# Designing a minibinder for a RelE/ParE family toxin

The target is a bacterial RelE/ParE family toxin from a type II toxin-antitoxin system.

Target sequence: MKVEYHPAVEKELREIIKYYNGCAAGLGSDFLVEFEKQVASIISNPFLWVEIEKGVRRTLLRRFPYVIYFRIVNPGLLRITVVKHQRRHPRFGRR

Starting binder: QKRSEAEIYRLARRYARAYVEFQKADNELAAALNSGASPEERRRAERRLERAQKKFDVIDDEFWEFIDSGDDAALVMRLFFLFVRAAELN

Co-folded model of the target and the binder:
């Protein structure tokens, strides 16, 4: 299965990593590791995760209060559409 | 007024505990949906998730108010990370 990222996700990741590195050295790297682990979990079983709207699924990071929204575009293609703090999520998951 | 280390510790622990419970409820709903659960079982899992999320949101609001008051977010988030990790080991 191929993974593509909505262009906004790269920016969101950079901002989150910058924020956590400002909190403590290495914390931004910890976030990225957890993000990558969760993307791998999505790829290994894409249908496991809660479908919040038709075609839009979400998963929570294990060690940071962040959510990944994604779509299964077709049987071979997964799109990561949003990564953000879980409090602010409903409307942006449709990208 | 300054915030004590004890207050920071308590906030981080409550924040992490609520997040772990929310995450558990979310995983349980996903499992129910994937196992072909009855409409009743799905509604029960959904209500459990709503309660856990609401509980987490209250504490999440406390965290952001804590930050806005000028307190050190770094220590809260470091403790949050450690507490979530500790919960996974138990």
């Amino acid at each position: 299965m191929k993974v593509e990222y909505h262009p906004a996700v790269e920016k969101e990741l950079r901002e989150i990593i910058k924020y956590y590195n400002g909190c403590a050295a290495g914390l931004g790297s910890d976030f990225l590791v957890e993000f990558e682990k969760q993307v791998a979990s999505i790829i290994s079983n894409p249908f496991l995760w809660v479908e919040i709207e038709k075609g839009v699924r979400r998963t929570l990071l294990r060690r940071f209060p962040y959510v990944i929204y994604f779509r299964i575009v077709n049987p071979g293609l997964l799109r990561i559409t949003v990564v953000k703090h879980q409090r602010r999520h409903p409307r942006f998951g449709r990208r | 007024q300054k915030r004590s280390e004890a207050e920071i510790y308590r906030l981080a622990r409550r924040y992490a505990r609520a997040y772990v419970e929310f995450q558990k409820a979310d995983n349980e709903l996903a499992a129910a949906l994937n196992s072909g659960a009855s409409p009743e079982e799905r509604r029960r899992a959904e209500r459990r998730l709503e309660r856990a999320q609401k509980k987490f949101d209250v504490i999440d609001d406390e965290f952001w108010e804590f930050i806005d008051s000028g307190d050190d977010a770094a220590l809260v988030m470091r403790l949050f990370f450690l507490f979530v990790r500790a919960a996974e080991l138990n």

Every structure and binding effect described here is computed, not measured.

## 1. What does Ala30→Val + Asp61→Glu + Val84→Trp do to the binder?

It is predicted to bind worse, and the starting design stays. Originally, Ala30 (helix 1) grazes target Leu48 and Val50, Asp61 (helix 2) forms a salt bridge with target Arg87, and Val84 (helix 3) rests on target Arg63. The new design has no reliable pose, so the cause is unclear.

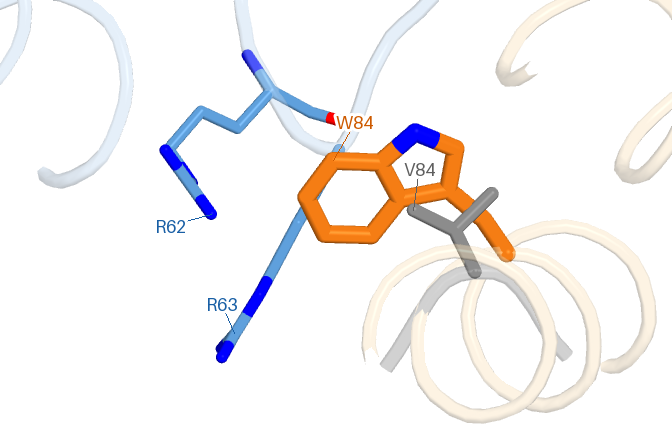
Val84→Trp, overlaid on the earlier pose, near Arg62 and Arg63, with the old side chain gray, the new one orange and target residues blue. Only one of the repeated predictions is pictured each time, with dashes for its possible hydrogen bonds; the description keeps to bonds found in a majority of the models.

## 2. How does Met77→Tyr + Arg85→Glu fare in helix 3?

Computed binding goes up, making this the current lead. Met77 lay against target Tyr20 and Pro65; the tyrosine covers Tyr20, Cys23 and Leu27, a patch suited to an aromatic ring. Arg85 put a positive charge beside target Arg63, where glutamate now forms a salt bridge. Either replacement could account for the gain.

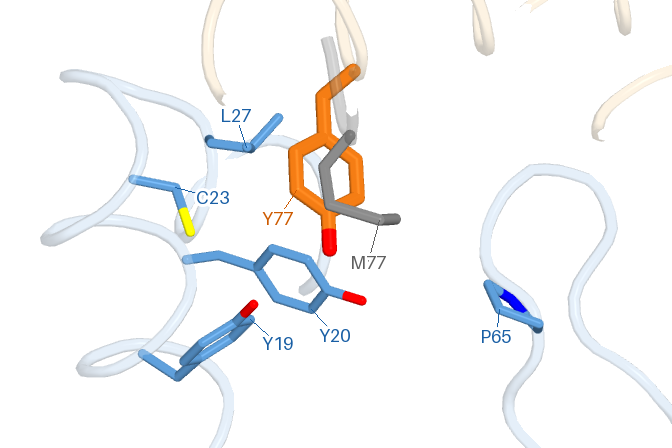
Met77→Tyr with target Tyr19, Tyr20, Cys23, Leu27 and Pro65.

## 3. What follows from Phe56→Trp + Asp68→Tyr in helix 2?

The predicted effect is strongly negative, and both are dropped. Phe56 sits against target Pro65 and Gln86, while Asp68 has no lasting contact. Tryptophan may be too bulky there, but no dependable pose emerges to show it.

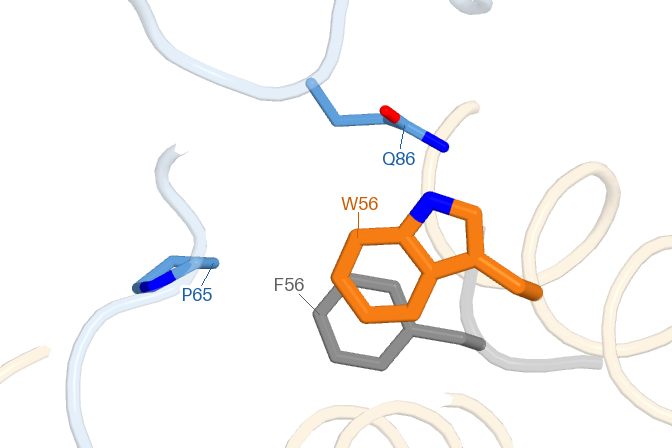
Phe56→Trp with target Pro65 and Gln86.

## 4. How does helix 1 take Asp26→Pro + Ala30→Gly?

This design is predicted to bind far more weakly and is discarded. Asp26 pairs with target Arg58 and touches Leu60, while Ala30 meets target Trp49 and Val50. The new pose is uncertain, but proline removes the charge, and both replacements tend to destabilize helices.

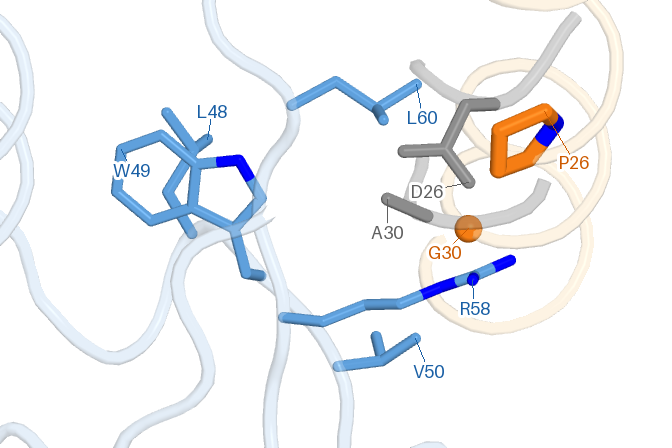
Asp26→Pro + Ala30→Gly with target Leu48, Trp49, Val50, Arg58 and Leu60.

## 5. What happens with Glu88→Gln, at the end of helix 3?

The replacement is predicted to be advantageous and joins the current lead. Glutamate formed a salt bridge with target Arg62; glutamine hydrogen-bonds to both its side chain and its backbone. An amide can donate as well as accept hydrogen bonds, which may suit this loop better.

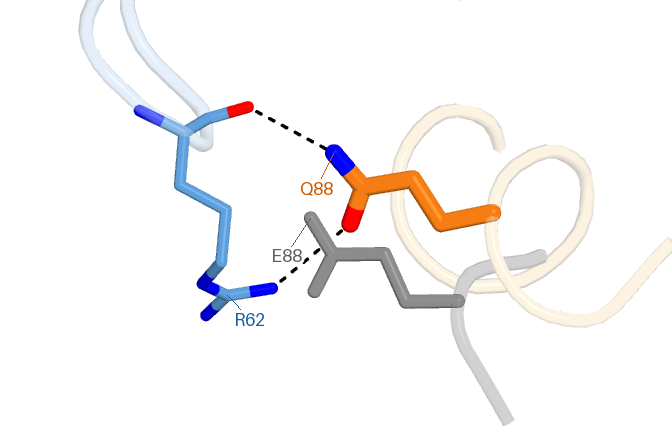
Glu88→Gln with target Arg62.

## 6. Where does Leu29→Met + Ala30→Ile + Ile67→Gly lead?

Computed binding goes down sharply, so none is kept. Leu29 and Ala30 in helix 1 only brush the target around Val50, and Ile67 in helix 2 brushes target Tyr19. These light contacts do not explain the drop, and the design cannot be placed with confidence. Glycine might weaken the binder's own fold.

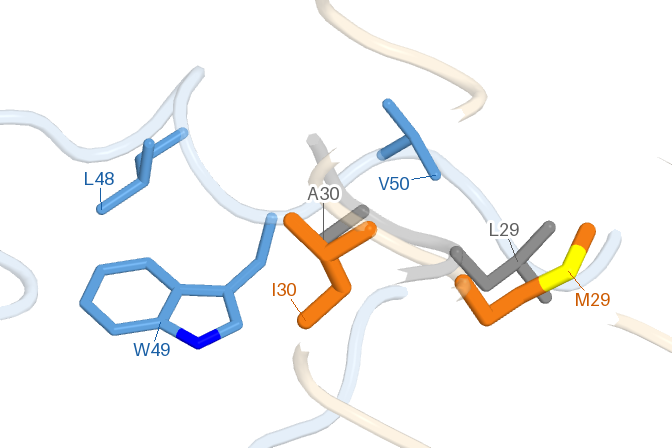
Ala30→Ile + Leu29→Met with target Leu48, Trp49 and Val50.

## 7. What does Asp61→Asn do in helix 2?

Computed binding is essentially unchanged, and aspartate stays. In the current lead, Asp61 has no steady partner. Asparagine hydrogen-bonds to target Arg87, but a polar contact that competes with water may add little.

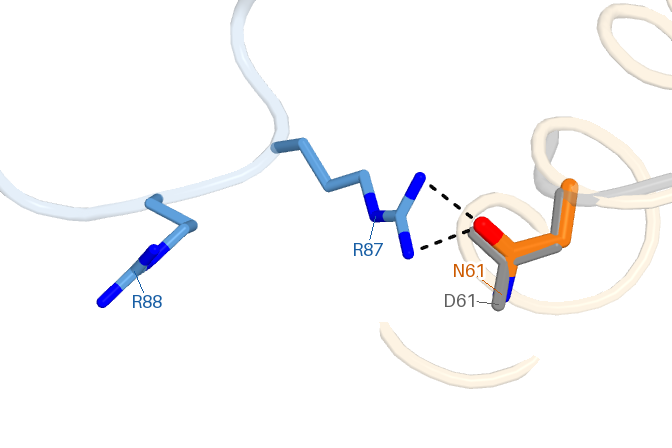
Asp61→Asn with target Arg87 and Arg88.

## 8. And Phe81→Asp in helix 3?

This replacement is predicted to be damaging and is left behind. Phenylalanine lies against target Leu27, Arg63 and Phe64. Aspartate gives up that packing for a salt bridge with Arg63, and binder Val84 and Glu85 also lose contacts. Nonpolar cover appears to matter more here than a charge pair.

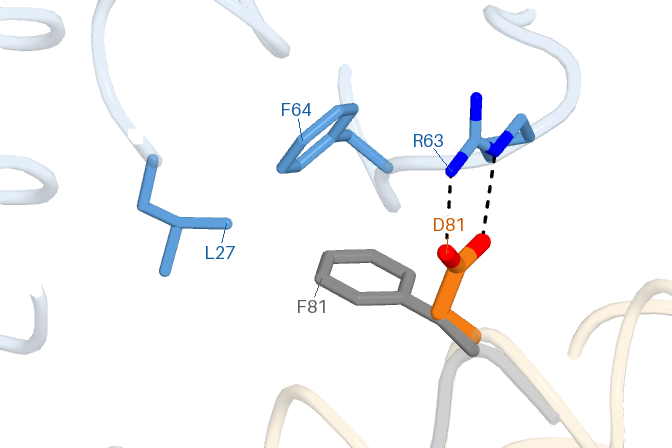
Phe81→Asp with target Leu27, Arg63 and Phe64.

## 9. What comes of Ala30→Gln in helix 1?

The design is predicted to bind more tightly and becomes the current lead. Alanine hardly reached target Leu48 and Val50, whereas glutamine hydrogen-bonds to the Val50 backbone. Its length probably helps it reach this loop. Binder Leu33 also settles against Val50, though binder residues 60 and 64 lose hydrogen bonds to target His85.

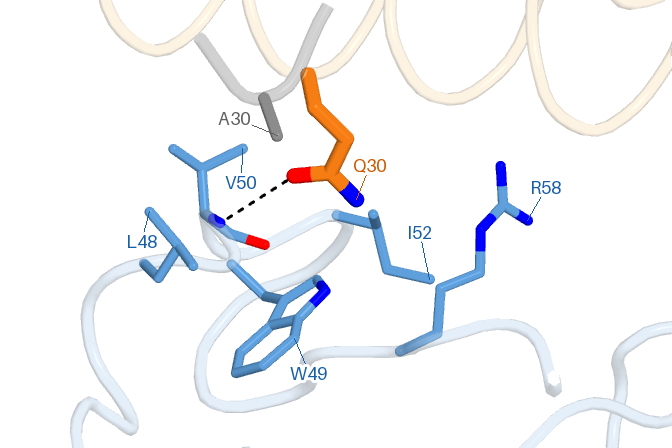
Ala30→Gln with target Leu48, Trp49, Val50, Ile52 and Arg58.

## 10. What is the effect of Asp26→Glu + Lys54→Ala?

Computed binding goes down, and the pair is dropped. In helix 1, Glu26 keeps aspartate's contacts with target Arg58 and Leu60. Position 54, in helix 2, has no steady contact either way. Binder Tyr15 and Phe56 lose touch with target His85, so the longer acid may shift the fit, but the local contacts offer no explanation.

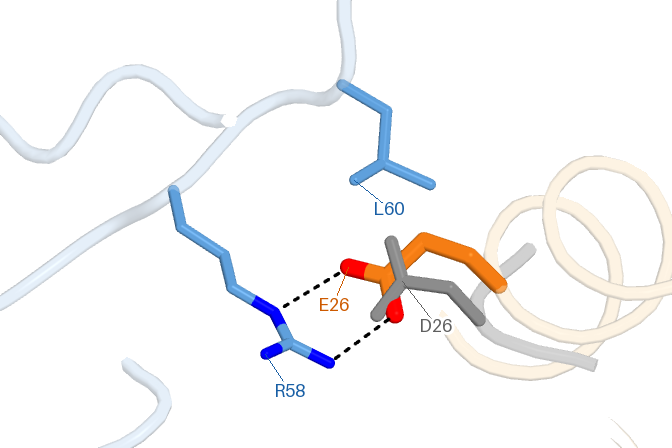
Asp26→Glu with target Arg58 and Leu60.

## 11. How does Phe22→Leu + Asn34→Arg + Trp64→Met compare?

It is predicted to bind better, and all three enter the current lead. In helix 1, Arg34 retains asparagine's contact with target Val50 and adds a hydrogen bond to the Leu48 backbone, while Leu22 keeps target Gln86 but releases Leu60. In helix 2, Met64 keeps target Tyr19 but releases His85.

Elsewhere, binder Tyr19 now packs against target Leu60, and binder Asp57 pairs with target Arg88. Smaller side chains may let the helices settle differently, though no single replacement can be credited.

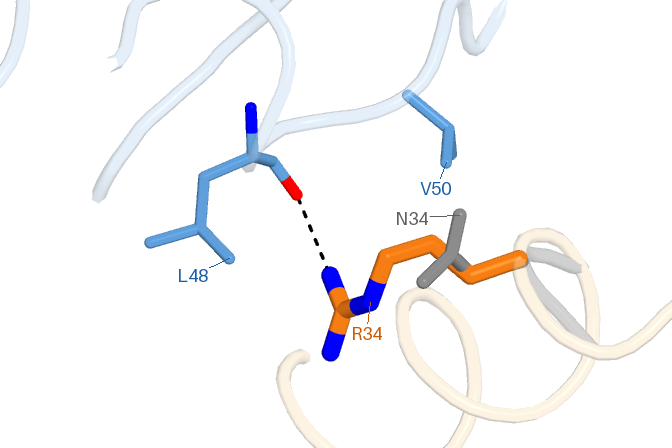
Asn34→Arg with target Leu48 and Val50.

## 12. What does helix 3 make of Ala74→Tyr + Val84→Tyr + Glu85→Arg?

Computed binding falls steeply, leaving the current lead in place. Tyr74 presses on target Ala24, which alanine only skimmed. Tyr84 extends valine's contact with target Arg63 to Arg62 and the Arg63 backbone. But Arg85 forfeits glutamate's salt bridges to both arginines, and binder Gln23 and Gln88 lose the Arg62 backbone. Charge repulsion is a likely contributor, though the added bulk may share the blame.

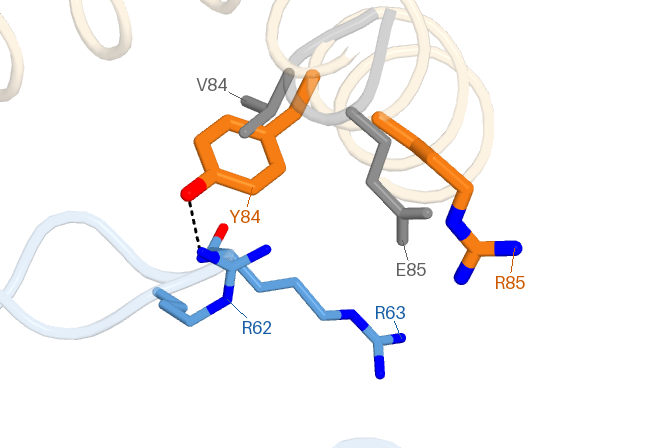
Val84→Tyr + Glu85→Arg with target Arg62 and Arg63.

## 13. What about Gln30→Arg + Asp57→Asn + Asp60→Ser?

The set is predicted to be tolerated, without gain, and is not adopted. Arg30 in helix 1 still touches target Trp49 but loses the Val50 hydrogen bond. In helix 2, positions 57 and 60 still touch target Arg87, but Asn57 lacks aspartate's salt bridges and hydrogen bonds to Arg87 and Arg88. The contacts do not explain why this costs so little.

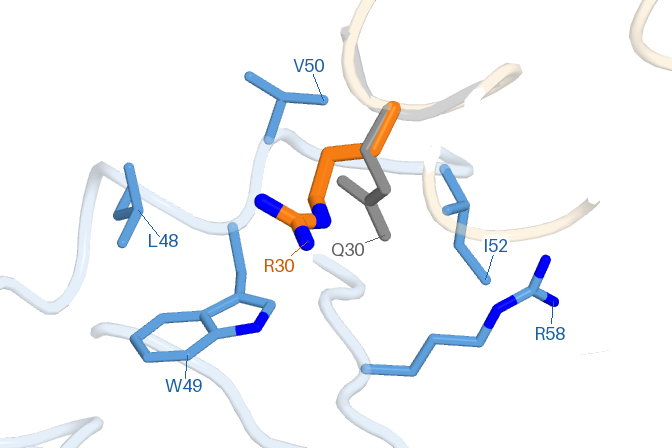
Gln30→Arg with target Leu48, Trp49, Val50, Ile52 and Arg58.

## 14. How does the binder respond to Tyr19→Asn + Gln88→Phe?

It is predicted to bind much worse, and neither is kept. Binder Tyr19, in helix 1, packs against target Leu60, Phe64 and Pro65 and hydrogen-bonds to the Leu61 and Phe64 backbone. Asparagine manages only a hydrogen bond to target Gln86. In helix 3, Phe88 leans on target Arg62 but cannot bond to its backbone as glutamine did. Losing the tyrosine probably matters most, although it is not tested alone.

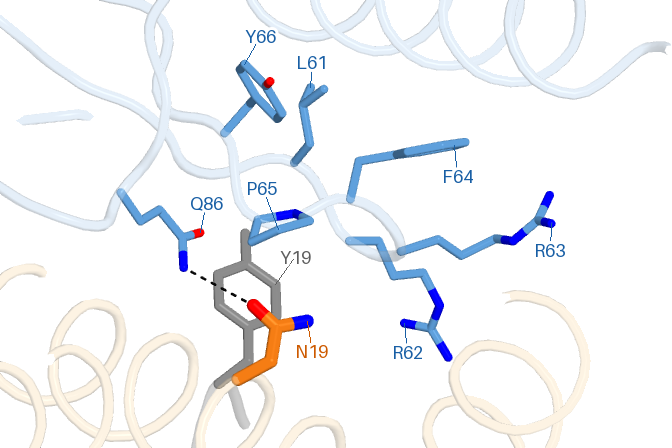
Tyr19→Asn with target residues Leu61 through Tyr66 and Gln86.

## 15. What does Tyr9→Glu + Asp60→His bring?

The predicted effect is neutral, so the current lead stands. Position 9 in helix 1 has no steady target contact before or after. His60 in helix 2 keeps aspartate's contact with target Arg87 and adds His85, apparently to little benefit.

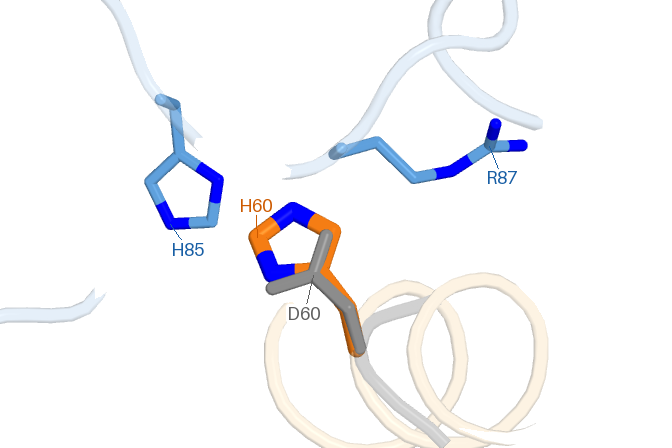
Asp60→His with target His85 and Arg87.

## 16. What happens with Asp60→His + Phe81→Leu?

Computed binding holds about level, and the pair is not retained. His60 again touches target His85 and Arg87. Leu81 in helix 3 loses target Leu27 but still packs against Arg63 and Phe64, while binder Arg78 gains a salt bridge to target Asp30. Set beside Phe81→Asp, this suggests that position 81 needs nonpolar bulk more than a ring.

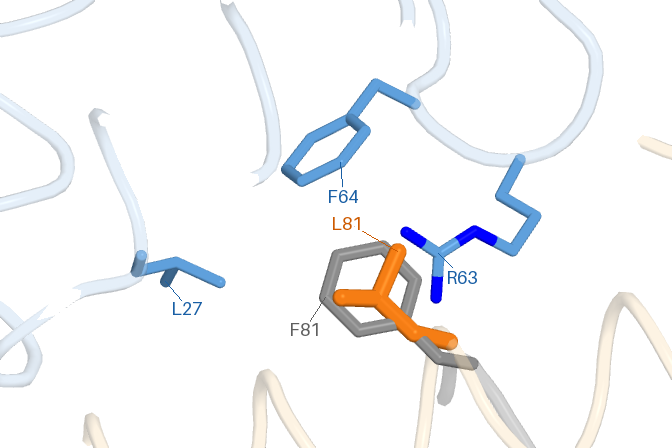
Phe81→Leu with target Leu27, Arg63 and Phe64.

## 17. What does Phe80→Tyr do in helix 3?

It is predicted to be tolerated but no better, so phenylalanine stays. The ring still rests on target Pro65, and the new hydroxyl allows a hydrogen bond to the Arg63 backbone. That bond may merely repay the cost of shedding water.

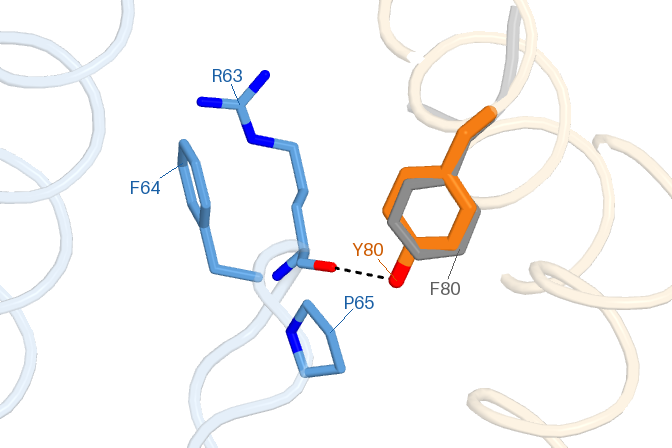
Phe80→Tyr with target Arg63, Phe64 and Pro65.

## What does this target want from a binder?

The best design is design 11, carrying Phe22→Leu + Ala30→Gln + Asn34→Arg + Trp64→Met + Met77→Tyr + Arg85→Glu + Glu88→Gln. It is predicted to bind far better than the start, with a confidently modelled interface.

Final binder: QKRSEAEIYRLARRYARAYVELQKADNELQAALRSGASPEERRRAERRLERAQKKFDVIDDEFMEFIDSGDDAALVYRLFFLFVEAAQLN

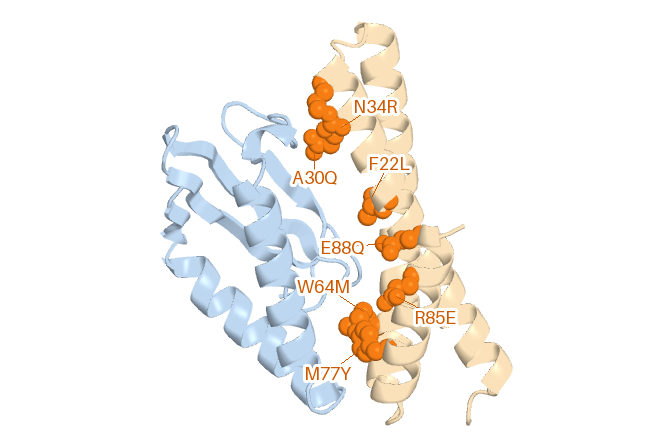
The final complex, with the target pale blue, the binder pale orange and side chains that differ from the start as orange spheres.

The predictions favor aromatic or nonpolar side chains at the center. Binder Tyr19, Phe56 and Phe80 surround target Pro65, Tyr77 covers the target helix around Tyr20 and Cys23, and Phe81, or possibly leucine, covers target Phe64.

Around this center, they favor acids facing arginines: binder Asp26 for target Arg58, and Glu85 for target Arg62 and Arg63. Binder Asp57, Asp60 and Asp61 face target Arg87 but appear more replaceable. Long polar side chains are favored where they reach the target's loop backbone, most clearly Gln30 and Gln88, and perhaps Arg34.

The predictions argue against an acid at binder position 81. More tentatively, since these replacements come in groups, they disfavor a positive charge at 85, a small residue at 19, tryptophan at 56, and proline or glycine within the helices. An added contact alone does not ensure better computed binding.